Our target is the N-terminal cyclin domain of human cyclin D1, a protein that helps drive cells from G1 into S phase. The site is mostly helical, with an acidic stretch beside a hydrophobic patch.

Here is the target: LRAMLKAEETCAPSVSYFKCVQKEVLPSMRKIVATWMLEVCEEQKCEEEVFPLAMNYLDRFLSLEPVKKSRLQLLGATCMFVASKMKETIPLTAEKLCIYTDNSIRPEELLQMELLLVNKLKWNL

And here is our starting binder, a nanobody: EVQLVESGGGLVQPGGSLTLSCAASGFTFRYRYMAWYRQAPGKKRELVAAISIRSRAQYMDSVKGRFTISRDNAKNSVYLQMNSLRAEDTAVYYCARIKDIVDYVASWGQGTLVTVSS

Predicted starting complex, target first:
């Protein structure tokens, strides 16, 4: 299972899921959300491992599930939320992440997306 | 409730300089990406420069090296320093608040006109 998930991760470079899975998400949008995720991790002084792990979750999810462009930031926030919980002693809170979205995302939406994310990744976090 | 107020536009000769300012209110400024866009007559509004929450800047190719975007979180303000101005830079310049990073713009200012002319 881990080898299959690793193959999915390496088989889904920034180009392939943009053609096969995604209808609305473009490479430029991935760059934008990734940069935002990095900036949030730096501002919150997250452990160094958090950003790359969050990006791993993002790319894996985008390889499996079509996402509307209006929900890409929510997905990015959710990936940071889960990655922070996996790697940090004092993880990012849902409320803090929602502030970084200009409160366009409610904490309950983040928690709902978290469940979808971990289910799609089959809890291989 | 959200307000973006641009200033600093005007008439300037080619090769001249202007500084545009945008005063922001009604949202948590320091956590928002901000941008300057411009619209020349008969053209679509285009991104000129963007600045991240940690002040990383991105520029369209034609202004790189001539324009500098900056922000002052204490004053809730974003700036565009425009040097070596050319006739092609003539446009209405708009301050923008980026809400959804892929939908880009949540709010626009009124715009400030920059005219580069002999």

Numbering runs sequentially along each chain, with no antibody scheme. Every structure and every effect on binding here comes from computation, not experiment. Each round edits the best binder so far, the incumbent.

## Round 1

We begin with p.Ser52Asn in CDR2, where the serine hydrogen-bonds to target Glu39. Predicted affinity is lower than the incumbent's. No reliable pose emerges; perhaps asparagine is too long to preserve that bond.

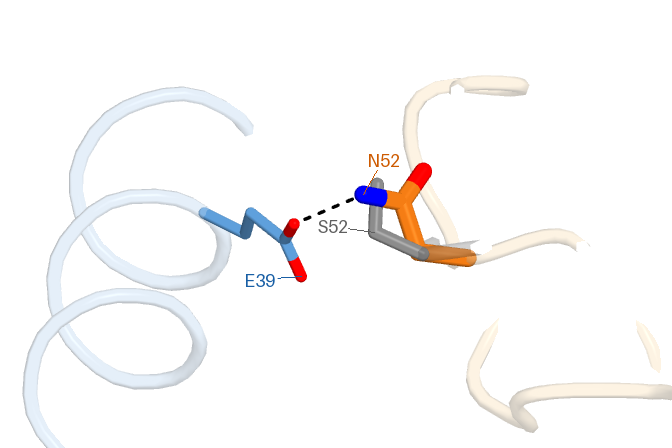
Here is p.Ser52Asn beside target Glu39, with the old side chain gray, the new one orange and target residues blue. In every panel, a dashed line is a polar contact in that particular model; the description keeps to bonds found in a majority of the models.

## Round 2

Next, p.Arg54Asp/p.Arg97Asn replaces arginines that form salt bridges, the first with target Glu42 and Glu43, the second with Asp102. Applied to the incumbent, the pair is predicted to disfavor binding. The pose becomes uncertain, plausibly because acidic partners lose their countercharges and face another acid.

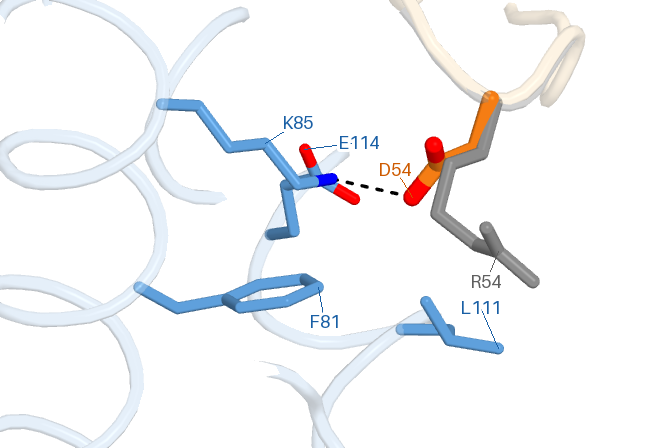
We see p.Arg54Asp with target Phe81, Lys85, Leu111 and Glu114, the old binder superimposed on the new pose.

## Round 3

Now take p.Arg32Phe/p.Ile53Leu/p.Tyr104Gly, one edit per CDR. Arg32 hydrogen-bonds to the target's Tyr100 backbone, Ile53 lies against target Glu39, Val40 and Tyr100, and Tyr104 only grazes the surface. What this does, basically, is boost predicted binding greatly, giving us a new incumbent.

Phe32 rests on target Asp102, Leu53 adds a backbone hydrogen bond to Glu39, and Gly104 makes no lasting contact. Binder Arg30 also gains a salt bridge to target Glu43. The loops may sit better, but we cannot credit any single edit.

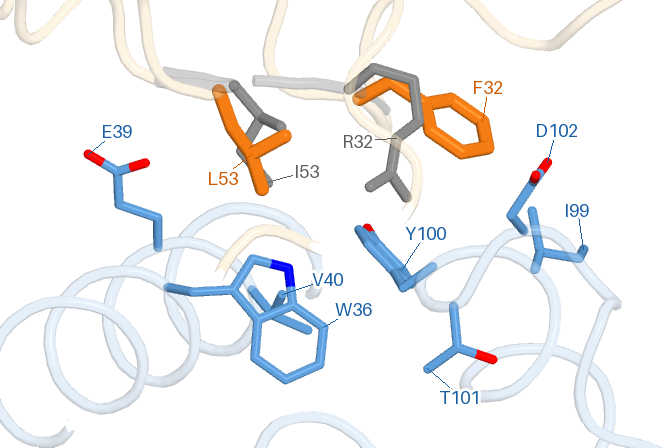
These are p.Ile53Leu and p.Arg32Phe among target Glu39, Val40, Tyr100 and Asp102.

## Round 4

In p.Phe32His/p.Lys99Thr/p.Ile101Thr, the phenylalanine touches target Asp102, the lysine brushes it, and the isoleucine meets Ile32, Trp36 and Gln73. One would expect this variant to bind far more weakly than the incumbent. His32 and Thr99 both contact target Asp102, but binder Thr101 keeps only Trp36, so lost hydrophobic packing is a likely cause.

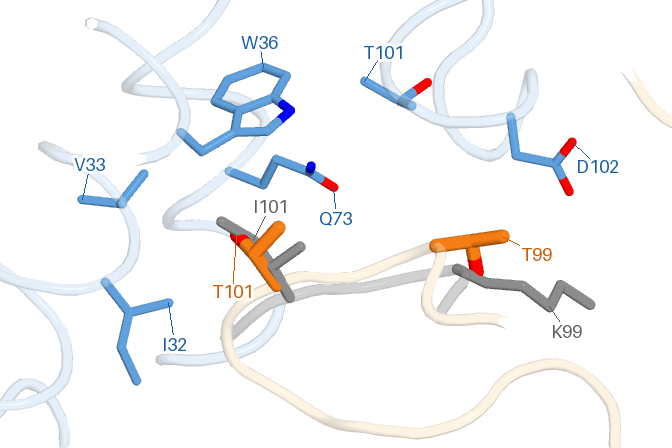
Here are p.Ile101Thr and p.Lys99Thr near target Ile32, Trp36, Gln73 and Asp102.

## Round 5

With p.Tyr31Trp/p.Ser52Lys, we change a CDR1 tyrosine lying against target Lys96, Ile99 and Tyr100, plus the serine bonded to Glu39. The variant's computed affinity is far lower. It finds no dependable placement, and either larger side chain could be crowding the interface.

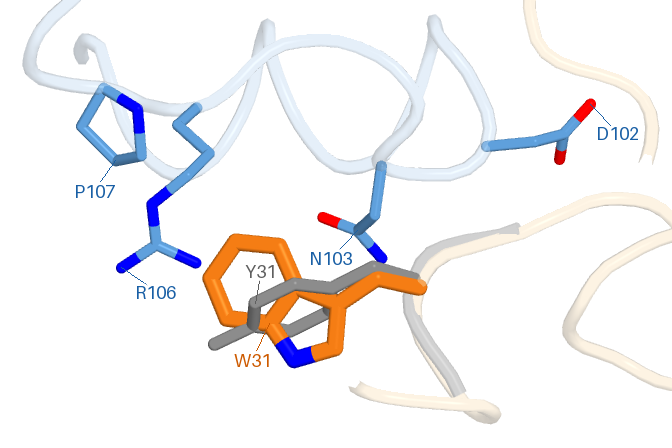
We see p.Tyr31Trp with target Asp102, Asn103, Arg106 and Pro107, the old binder overlaid on the new pose.

## Round 6

Within CDR1, p.Arg30Tyr/p.Tyr31Met/p.Tyr33Arg replaces that same tyrosine, the arginine paired with target Glu43, and the ring against Trp36. Applied to the incumbent, these edits strongly disfavor modelled binding. Without a trustworthy pose, we can only suspect the lost salt bridge and aromatic packing.

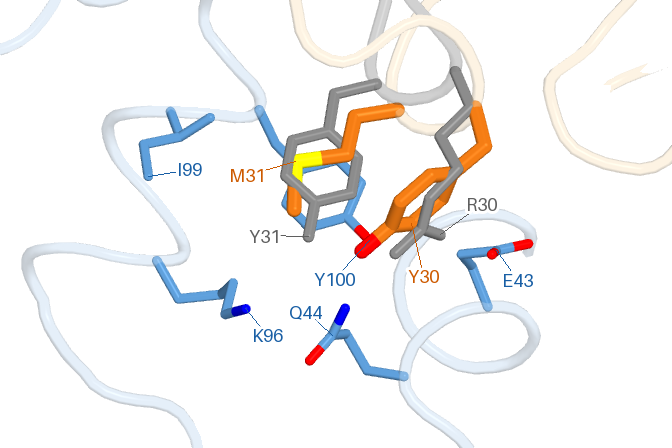
These are p.Tyr31Met and p.Arg30Tyr with target Glu43, Lys96, Ile99 and Tyr100.

## Round 7

Consider p.Leu53Ile/p.Ser55Gly/p.Lys99Ala. The leucine touches target Glu39, Val40 and Tyr100, while the other two hardly engage. Basically, this leaves predicted binding about as it was, and the incumbent stays. Ile53 trades target Val40 for Glu43, and Ala99 touches Asp102, so small changes may balance out.

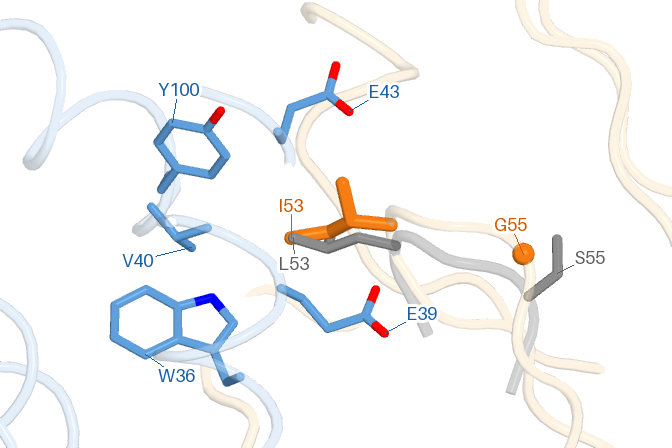
Here are p.Leu53Ile and p.Ser55Gly near target Glu39, Val40, Glu43 and Tyr100.

## Round 8

In p.Arg54Lys/p.Asp103Met, the arginine pairs with target Glu42 and Glu43, while the CDR3 aspartate skims Lys69 and Ser70. One would expect this variant to bind more tightly, and it becomes the incumbent.

Lys54 keeps the bridge to target Glu43, and Met103 settles against Lys69 and Ser70. Binder Arg30 and Tyr31 also gain packing against Glu43. The added contact may explain the gain, though neither edit is tested alone.

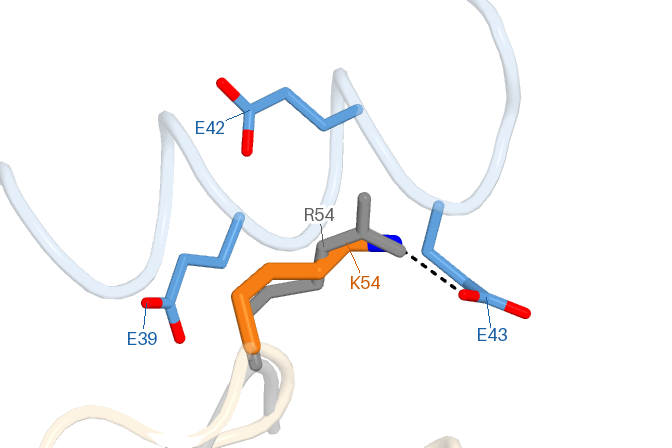
This is p.Arg54Lys facing target Glu39, Glu42 and Glu43.

## Round 9

The single edit p.Ile101Val shortens a CDR3 side chain touching target Ile32, Val33, Trp36 and Gln73. Predicted affinity is higher, so we carry it forward. Valine keeps only Ile32 and Trp36, but binder Val102 now reaches target Val33, and binder Phe32 reaches target Tyr100. Losing one carbon may let the neighbors sit closer.

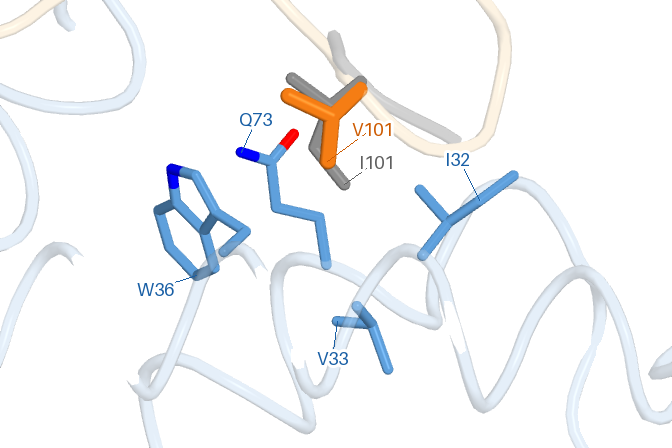
We see p.Ile101Val among target Ile32, Val33, Trp36 and Gln73.

## Round 10

Next comes p.Phe32Arg/p.Lys54Arg/p.Lys99Ala. The phenylalanine touches target Tyr100 and Asp102, and the lysines now pair with Glu43 and Asp102, respectively. Applied to the incumbent, the set probably disfavors predicted binding, and we leave it behind.

Arg32 and Arg54 add salt bridges to target Asp102 and Glu42, while Ala99 loses one and CDR1 loses some contacts. Extra charge pairs apparently guarantee nothing.

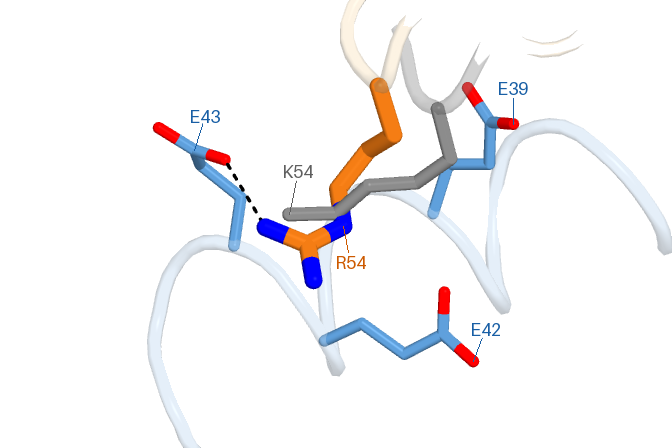
This is p.Lys54Arg beside target Glu39, Glu42 and Glu43.

## Round 11

With p.Ser52Thr/p.Met103Leu, we revisit the hydrogen bond to target Glu39 and the packing against Lys69 and Ser70. What this does is leave modelled binding essentially unchanged, so the incumbent stays. Both interactions survive, suggesting that another small hydroxyl residue and another aliphatic chain can do these jobs.

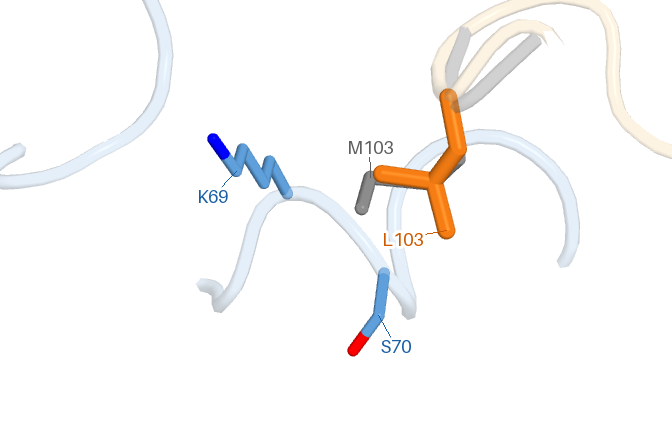
Here is p.Met103Leu beside target Lys69 and Ser70.

## Round 12

Now p.Leu53Ile/p.Lys99Ala/p.Val101Ile changes the leucine on target Val40, the lysine paired with Asp102, and the valine on Ile32 and Trp36. One would expect much weaker binding than the incumbent's.

Ile53 loses target Val40 and its backbone bond to Glu39, Ala99 cannot form a salt bridge, and Ile101 regains Val33 and Gln73. Undoing round 9 likely contributes, and the other edits, tolerated in round 7, may cost more here.

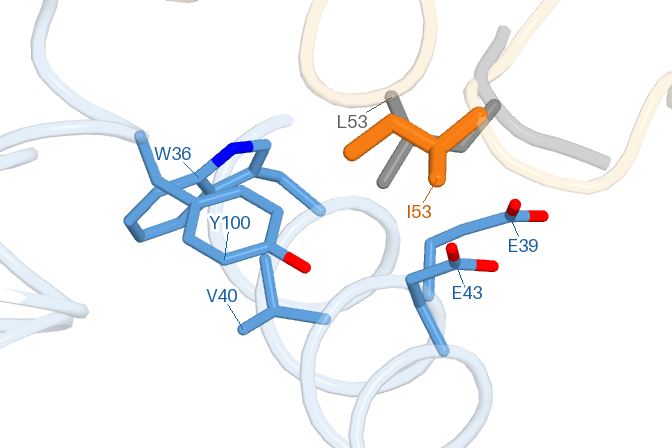
We see p.Leu53Ile among target Glu39, Val40, Glu43 and Tyr100.

## Round 13

On its own, p.Val101Phe puts a ring where valine meets target Ile32 and Trp36. Computed affinity is far lower. No convincing pose is found; since valine also outperforms isoleucine, limited room is a reasonable explanation.

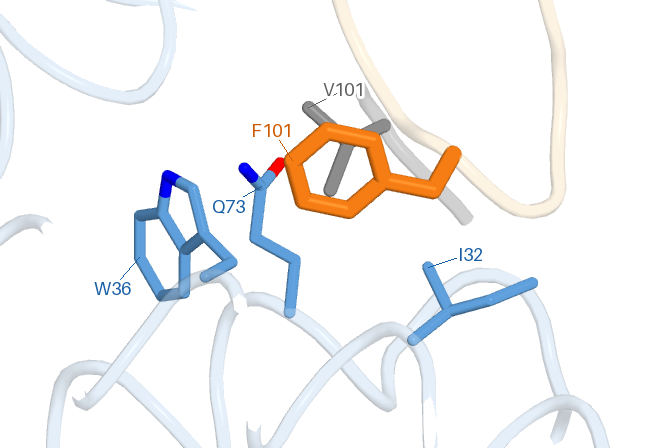
This is p.Val101Phe with target Ile32, Trp36 and Gln73.

## Round 14

In p.Arg30Glu/p.Ser52Arg/p.Val101Arg, we change that valine along with the partners of target Glu43 and Glu39. Applied to the incumbent, this is predicted to disfavor binding heavily. The pose is unresolved, but repulsion at binder position 30, crowding at 52 and buried charge at 101 are all plausible.

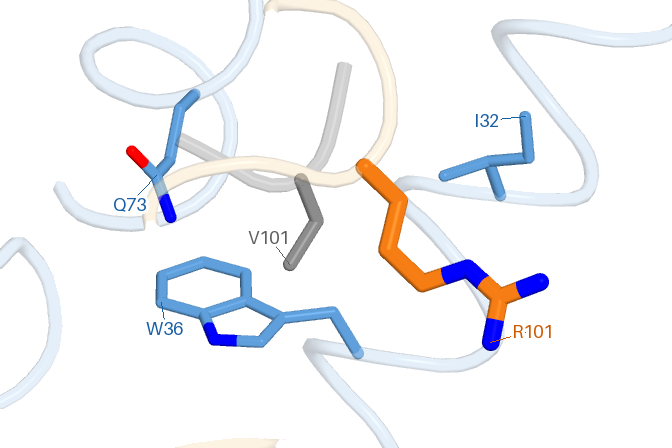
Here is p.Val101Arg with target Ile32, Trp36 and Gln73.

## Round 15

Then p.Lys54Tyr/p.Lys99His replaces the lysines paired with target Glu43 and Asp102. Basically, predicted binding stays where it was, and we keep the incumbent. Tyr54 hydrogen-bonds to target Glu43, and His99 leans on target Thr101 and Asp102, so these two salt bridges seem replaceable.

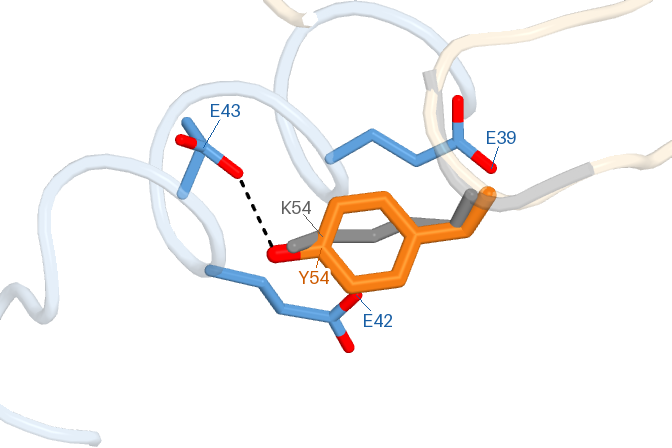
We see p.Lys54Tyr facing target Glu39, Glu42 and Glu43.

## Round 16

In CDR3, p.Asp100Thr/p.Val102Leu alters an aspartate touching target Gln73 and a valine against Met29, Val33 and Leu72. One would expect this variant to bind far more weakly. Those contacts persist, and Leu102 adds target Ile32, yet binder Tyr31, Phe32 and Tyr33 each lose some packing. The change in CDR3 may be displacing CDR1.

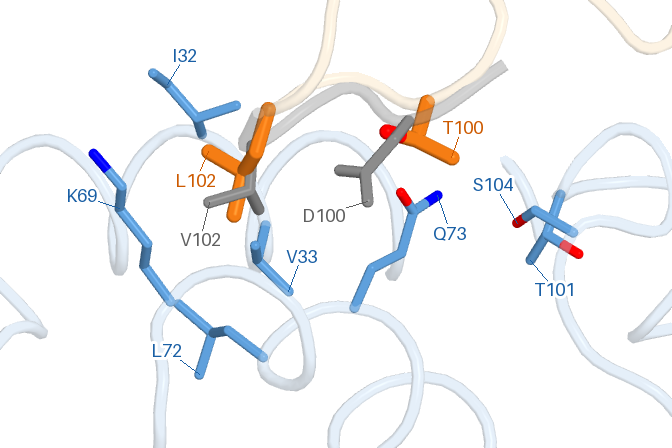
These are p.Val102Leu and p.Asp100Thr near target Ile32, Val33, Leu72 and Gln73.

## Round 17

Take p.Arg30Lys/p.Tyr31Phe/p.Met103Tyr. The arginine pairs with target Glu43, the tyrosine hydrogen-bonds to Lys96, and the methionine covers Lys69 and Ser70. Predicted affinity is lower than the incumbent's. Most contacts remain, but Phe31 lacks the hydroxyl for target Lys96, and binder Lys54 loses its backbone bond to Glu39. Either loss could matter.

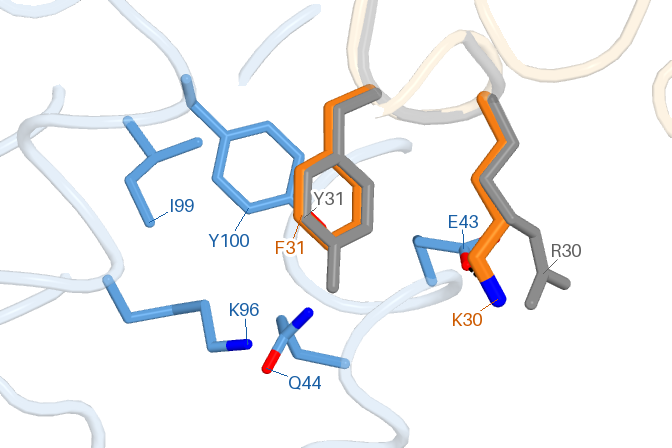
Here are p.Tyr31Phe and p.Arg30Lys near target Glu43, Lys96, Ile99 and Tyr100.

## Round 18

With p.Tyr31Gly, we remove the side chain that bonds to target Lys96 and lies against Glu43, Ile99 and Tyr100. Applied to the incumbent, it sharply disfavors computed binding. Glycine scarcely reaches Tyr100, and binder Arg30 and Phe32 lose packing too, suggesting that the ring also supports its neighbors.

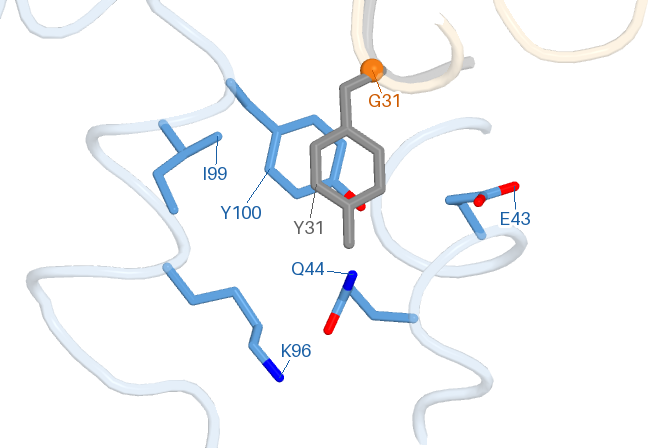
This is p.Tyr31Gly with target Glu43, Lys96, Ile99 and Tyr100.

## What the predictions favor

Our best design is the round 9 incumbent, p.Arg32Phe/p.Ile53Leu/p.Arg54Lys/p.Ile101Val/p.Asp103Met/p.Tyr104Gly. It has a confidently modelled interface and is predicted to bind far better than the start.

Its sequence is: EVQLVESGGGLVQPGGSLTLSCAASGFTFRYFYMAWYRQAPGKKRELVAAISLKSRAQYMDSVKGRFTISRDNAKNSVYLQMNSLRAEDTAVYYCARIKDVVMGVASWGQGTLVTVSS

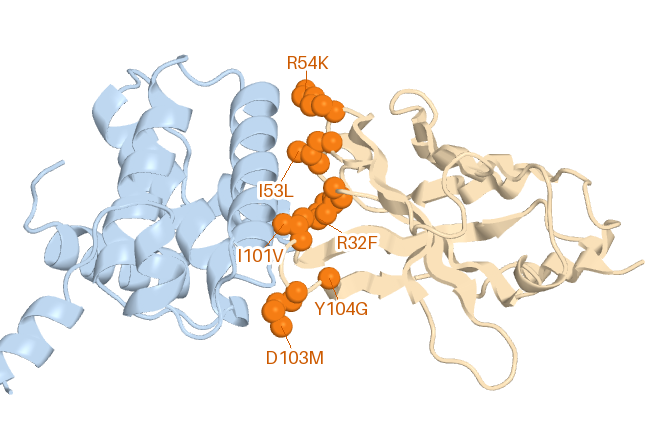
The whole complex shows the target in pale blue, the binder in pale orange, and side chains changed from the start as orange spheres.

So what does this target want? In CDR1, the predictions favor aromatic rings: above all Tyr31, against target Ile99 and Tyr100, alongside Phe32 on Tyr100 and Asp102, and Tyr33 on Trp36. Along the acidic helix, they favor serine or threonine at binder position 52, bonded to target Glu39, with leucine at 53. Binder Arg30, Lys54, Arg97 and Lys99 supply complementary charge, although polar aromatics are tolerated at 54 and 99.

In CDR3, they favor compact hydrophobic residues, most clearly valine at 101 and more tentatively valine at 102, with methionine or leucine at 103. They argue against bulk or polarity at binder position 101, longer side chains at 52, acids facing the target's glutamates, and stripping the ring from position 31.